Q: What surface does the binder cover on this target, a bacterial CBS domain-containing protein?

The target sequence is: MPTIRKIMKPDPITVGPEDSIQAVLELLIENRISGVPVVDADNSILGVLSEKDVLKVFYEPESDTVASIMTHDPTTVDIEAPLVDVVDCLMTHDFRRVLIHEKGKLVGLISRADIMPAILRSLLHRVG

The starting antibody Fv is: VH: QVQLQESGPGLVAPSQSLSITCTVSGFSLTKYGVNWVRQPPGKGLEWLGMITYDGSTYYNSALKSRLSISKDNSKSQVFLKMNSLHTDDTARYYCARGENRSMKYWGQGTTLTVSS VL: DIVLTQSPASLSASVGETVTITCRASGNINTKLAWYQQKQGKSPQLLVYYATSLADGVPSRFSGSGSGTQYSLKINSLQPDDFGSYYCQHFSQGSITFGGGTKLEIK

A: It covers a patch of loops rich in acidic residues, plus one side of a helix. Every structure and binding outcome here is a computer prediction, not a measurement. Antibody residues are marked VH or VL and numbered sequentially along each chain; unmarked residues are the target's.

Q: Is VH G98S + VL N30Y + VL T31K likely to make the binder stickier?

A: No, likely far less sticky, with no reliable binding pose. Beforehand, VL Asn30 hydrogen-bonds to the Asp11 backbone, while VH Gly98 grazes Glu18 and VL Thr31 grazes Ile13. Losing that bond may matter, but no single change can be blamed.

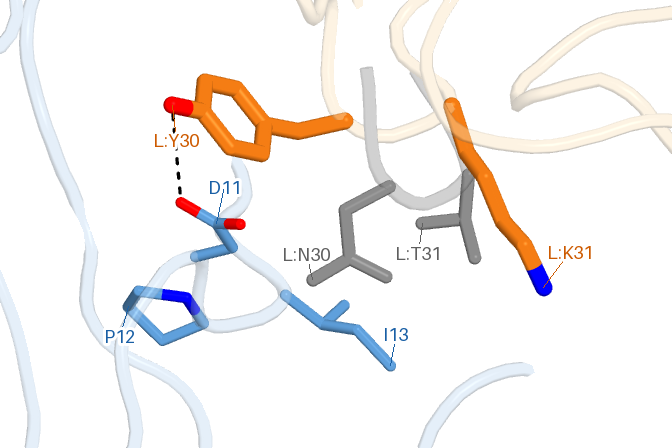
VL N30Y and VL T31K near Asp11, Pro12 and Ile13, with old side chains gray, new ones orange and target residues blue. Here and below, any dashes link polar atoms that lie close in one sampled model; the text follows the consensus of the predictions, so the two can differ.

Q: How does VH Y58T + VL Y50F + VL F91Y alter recognition of the target?

A: Predicted recognition worsens sharply, and no convincing complex forms. VH Tyr58 and VL Phe91 normally rest against Ala41. VL Tyr50 hydrogen-bonds to Asp19 through a hydroxyl that phenylalanine lacks. Any of these changes could be responsible.

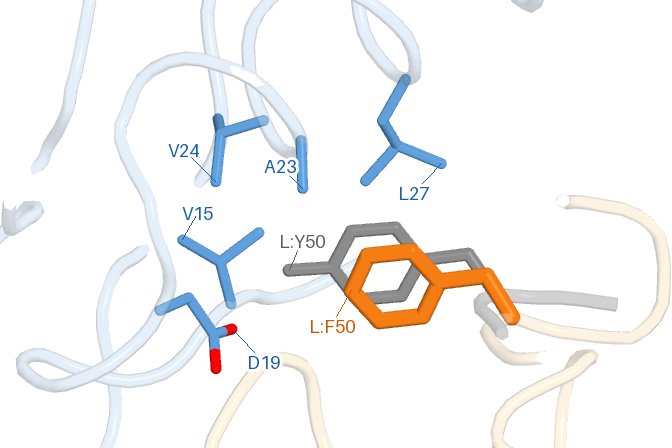
VL Y50F near Asp19, Ala23 and Leu27.

Q: If built, would VH E99R + VH N100K + VL Y50L beat the best design so far?

A: Probably not; it would fall far short, lacking a dependable pose. VH Glu99 only skims the target, but VH Asn100 and VL Tyr50 both hydrogen-bond to Asp19. Added positive charge apparently cannot compensate for replacing them.

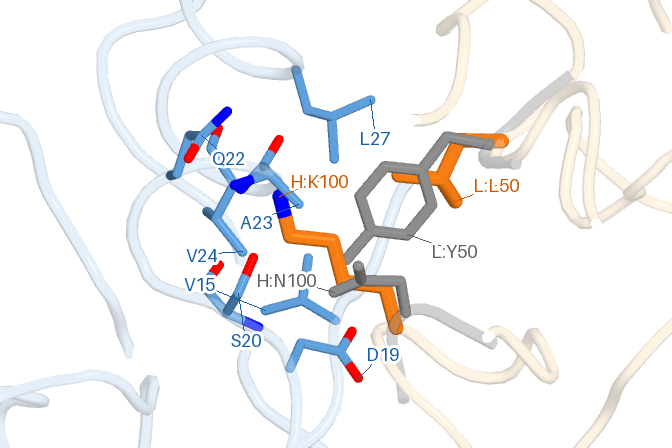
VL Y50L and VH N100K, laid onto the earlier pose near Asp19, Ser20 and Ala23.

Q: Is VH Y58M likely to make it stickier?

A: No, likely much less sticky; this change alone leaves the pose uncertain. The tyrosine lies against Ala41 and Asp42, and flexible methionine seems a poor substitute for its flat ring.

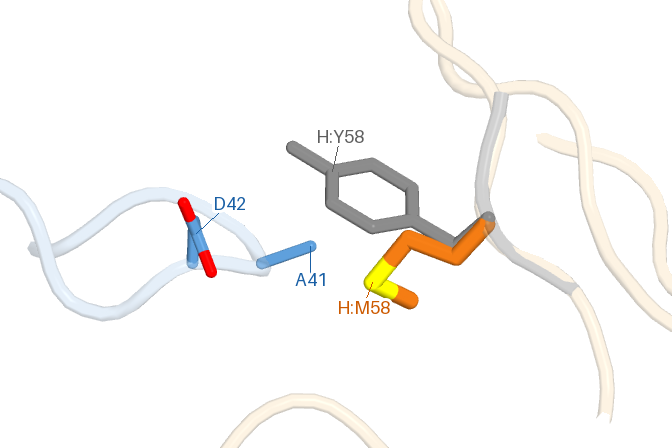
VH Y58M, laid onto the earlier pose beside Ala41 and Asp42.

Q: How does VL Q93G alter recognition?

A: Recognition is predicted to worsen. Both residues just brush Ala41 and Asp42, but VH Asn100 loses its packing on Asp19, and VL Tyr50 its packing on Ala23 and Leu27. Glycine may loosen the loop and shift the fit.

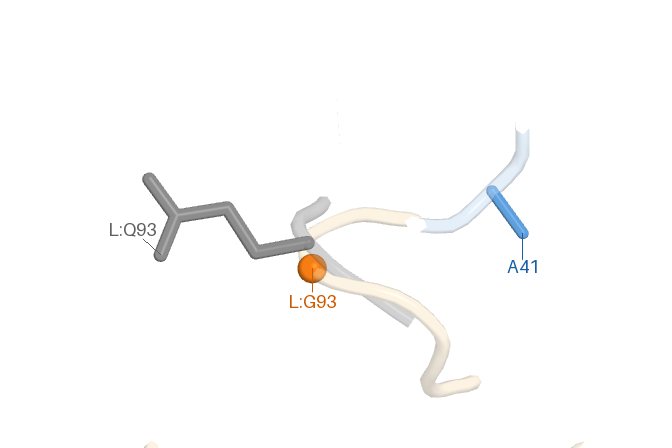
VL Q93G beside Ala41.

Q: Would a VH Y53T candidate beat the best design so far?

A: Probably not; it would fall short. Tyrosine covers Pro17 and Glu18 and makes a backbone hydrogen bond with Glu18. Threonine keeps no lasting contact, presumably being too short, and VH Gly33 also loses its bond to Glu18.

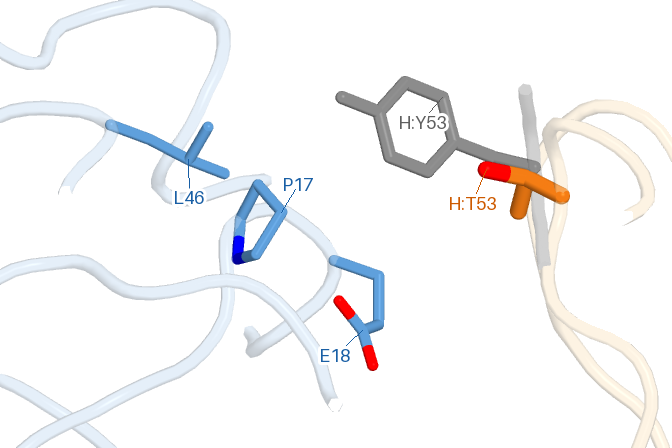
VH Y53T near Pro17, Glu18 and Leu46.

Q: Is VL N28Y likely to make it stickier?

A: Yes, likely stickier, and it is carried forward. Old and new residues both graze Asp11, so local contacts offer little explanation. Elsewhere, VH Arg101 gains a hydrogen bond to the Val39 backbone, while VH Tyr32 leaves Thr65.

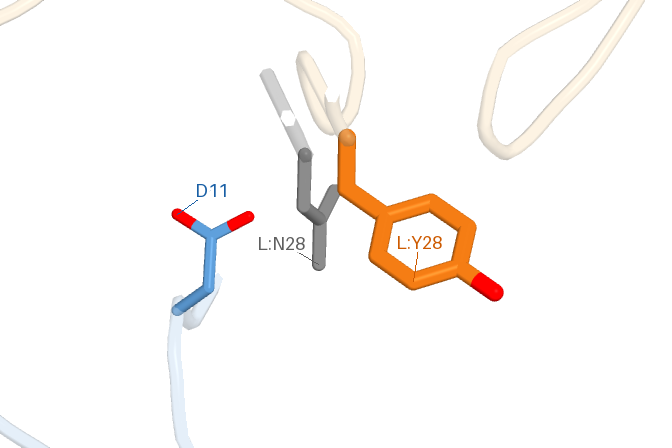
VL N28Y beside Asp11.

Q: How does VH Y53W + VH N100H + VL N30V alter recognition?

A: Predicted recognition becomes far worse, with no trustworthy pose. The changes replace VH Tyr53 on Pro17 and two asparagines bonded to the target backbone, VH Asn100 at Ser20 and VL Asn30 at Asp11. Their separate effects are unknown.

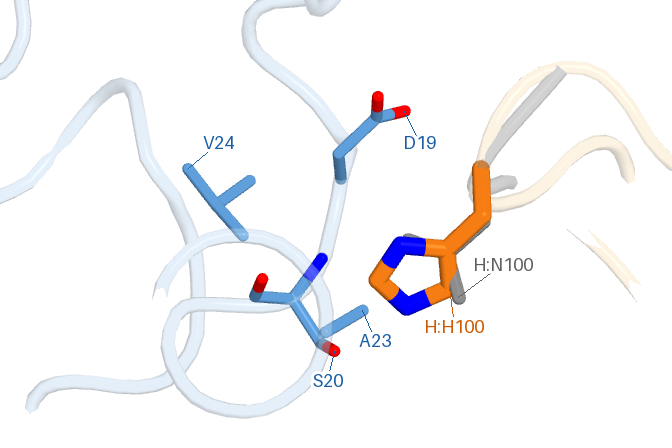
VH N100H, laid onto the earlier pose near Asp19, Ser20 and Ala23.

Q: Would VL Y49L, if built, beat the best design so far?

A: Probably not; it is predicted to bind less well. This framework tyrosine sits against Ala23 and hydrogen-bonds to Glu26. Leucine hardly reaches Ala23 and cannot form that bond, which suggests the helix suits the longer aromatic side chain.

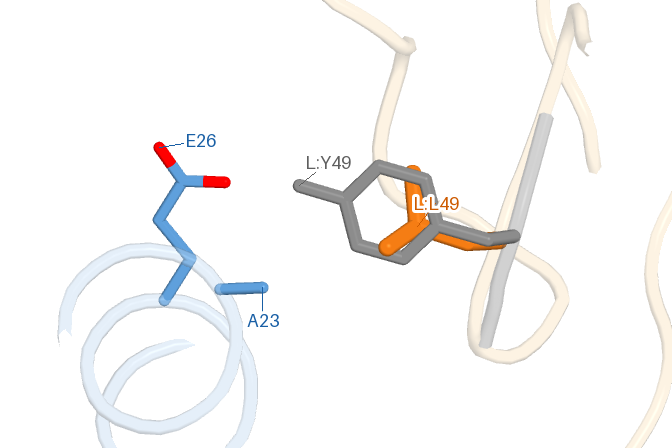
VL Y49L near Ala23 and Glu26.

Q: Is VL T31I likely to make it stickier?

A: Yes, likely stickier, so it joins VL N28Y. Both residues lie against Ile13, but nonpolar isoleucine plausibly suits that greasy side chain better. VH Tyr32 also gains contacts with Asp64 and Thr65, and VH Arg101 bonds to the Asp40 backbone. VL Tyr49 loses its bond to Glu26, so that bond looks dispensable.

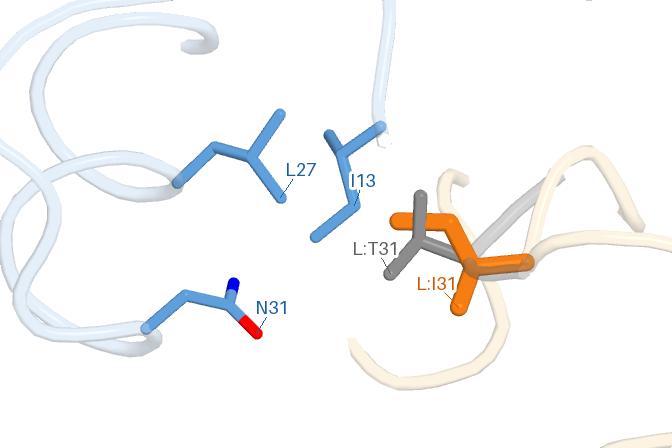
VL T31I near Ile13, Leu27 and Asn31.

Q: How does VH Y53R + VH G98T + VL Q93N alter recognition?

A: Predicted recognition improves, and all three changes are kept. VH Arg53 holds on to Pro17 but gives up Glu18, which VH Thr98 and VH Tyr32 now press against. VL Asn93 skims the Ala41 loop, and VH Tyr58 gains a hydrogen bond to Asp42. Closer packing around Glu18 may help, though no change earns the credit alone.

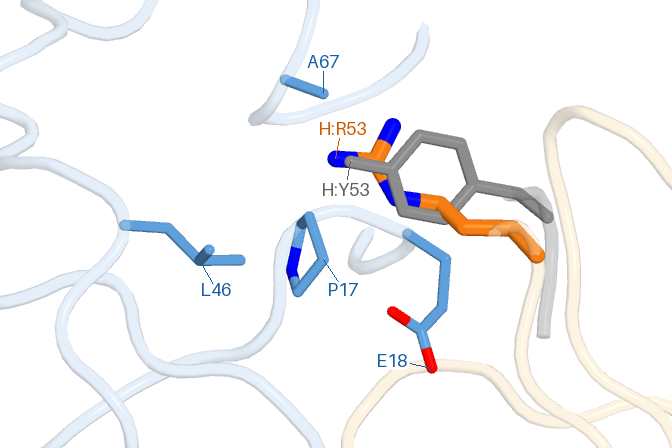
VH Y53R near Pro17, Glu18, Leu46 and Ala67.

Q: Would a VH M103L candidate beat the best design so far?

A: Probably not; they would be about even, so methionine stays. Neither residue makes lasting contact with the target.

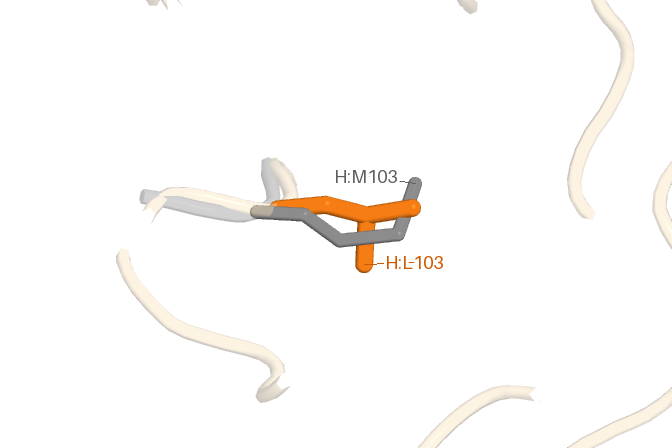
VH M103L, with no target residue close enough to draw.

Q: Is VL K32T likely to make it stickier?

A: No, likely about unchanged, so it is not kept. Lysine only brushes Pro12 and Thr14, and threonine drops those contacts, suggesting they contribute little.

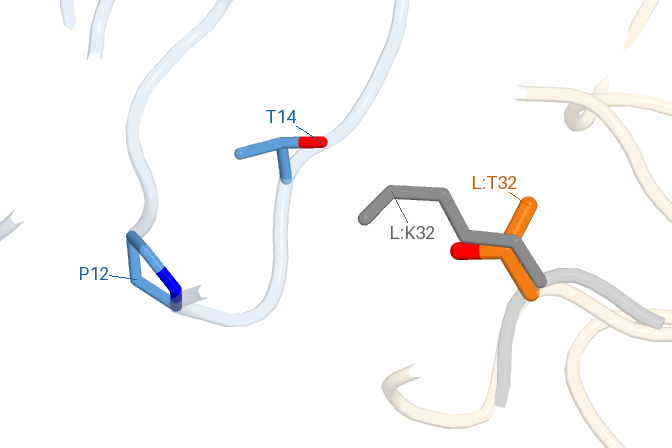
VL K32T near Pro12 and Thr14.

Q: How does VH N100Y alter recognition?

A: Recognition is expected to worsen. Tyrosine keeps the Asp19 contacts and reaches Ala23, but its hydrogen bond with Ser20 no longer goes to that residue's backbone. The compact asparagine's bond may be worth more than the extra packing.

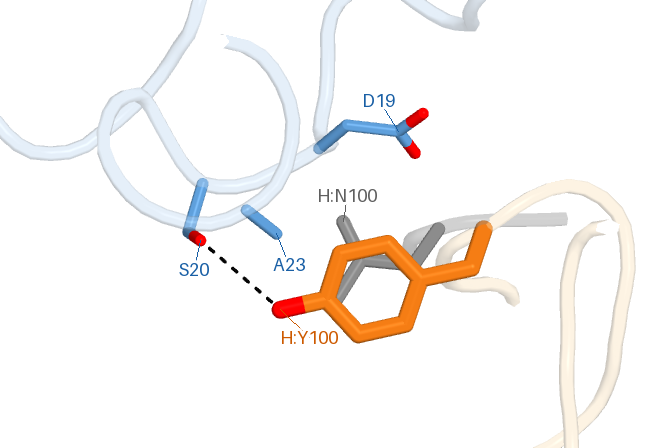
VH N100Y near Asp19, Ser20 and Ala23.

Q: Would VL Y28F, if built, beat the best design so far?

A: Probably not; they would be roughly level, and tyrosine stays. By now VL Tyr28 rests on Asp11, while phenylalanine touches it more lightly. The hydroxyl seems unnecessary.

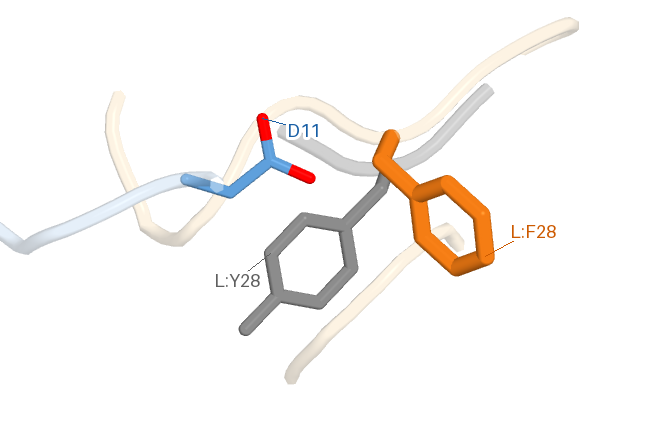
VL Y28F beside Asp11.

Q: Is VH Y32W likely to make it stickier?

A: No, likely less sticky. Both rings contact Glu18 and Thr65, but VH Thr98 loses Glu18, VH Tyr58 loses its bond to Asp42, and VH Arg101 switches partners. The larger ring may push its neighbours out of place.

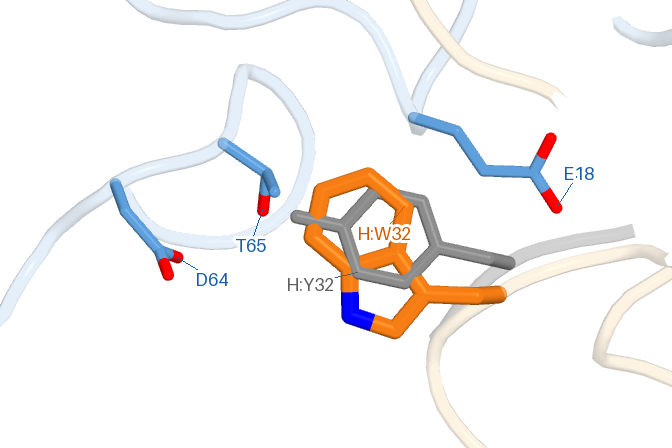
VH Y32W near Glu18, Asp64 and Thr65.

Q: Which design comes out best overall?

A: The one carrying VH Y53R + VH G98T + VL N28Y + VL T31I + VL Q93N. It is predicted to bind far better than the start, with a confidently modelled interface.

Its sequence is: VH: QVQLQESGPGLVAPSQSLSITCTVSGFSLTKYGVNWVRQPPGKGLEWLGMITRDGSTYYNSALKSRLSISKDNSKSQVFLKMNSLHTDDTARYYCARTENRSMKYWGQGTTLTVSS VL: DIVLTQSPASLSASVGETVTITCRASGYINIKLAWYQQKQGKSPQLLVYYATSLADGVPSRFSGSGSGTQYSLKINSLQPDDFGSYYCQHFSNGSITFGGGTKLEIK

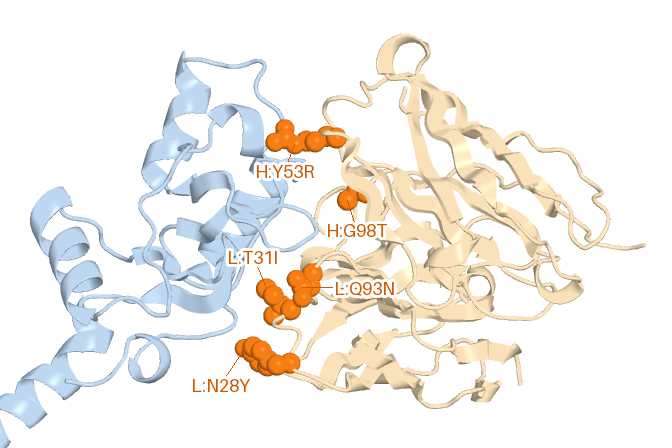
The final complex, with the target pale blue, the binder pale orange and side chains changed from the start as orange spheres.

Q: What does this target want from a binder?

A: The predictions favor aromatic rings at VH Tyr58, against Ala41 and Asp42, and at VL Tyr49, against Ala23. They also favor compact, polar VH Asn100 at Asp19 and Ser20, nonpolar VL Ile31 on Ile13, and either tyrosine or phenylalanine at VL 28. Around Pro17 and Glu18, they favor VH Tyr32 and a side chain at VH 53 long enough to reach the proline; arginine there is supported only together with VH Thr98 and VL Asn93.

The modelled interface also rests on VL Tyr50 bonding to Asp19, VL Phe91 and VL Gly94 at Ala41, and a salt bridge from VH Lys31 to Asp64. VL Asn30 and VH Arg101 bond to the target backbone. None of these is tested alone.

The predictions argue against methionine at VH 58, leucine at VL 49, threonine at VH 53 and glycine at VL 93. Larger rings at VH 32 and VH 100 are also best avoided, as they keep or add local contacts yet weaken predicted binding.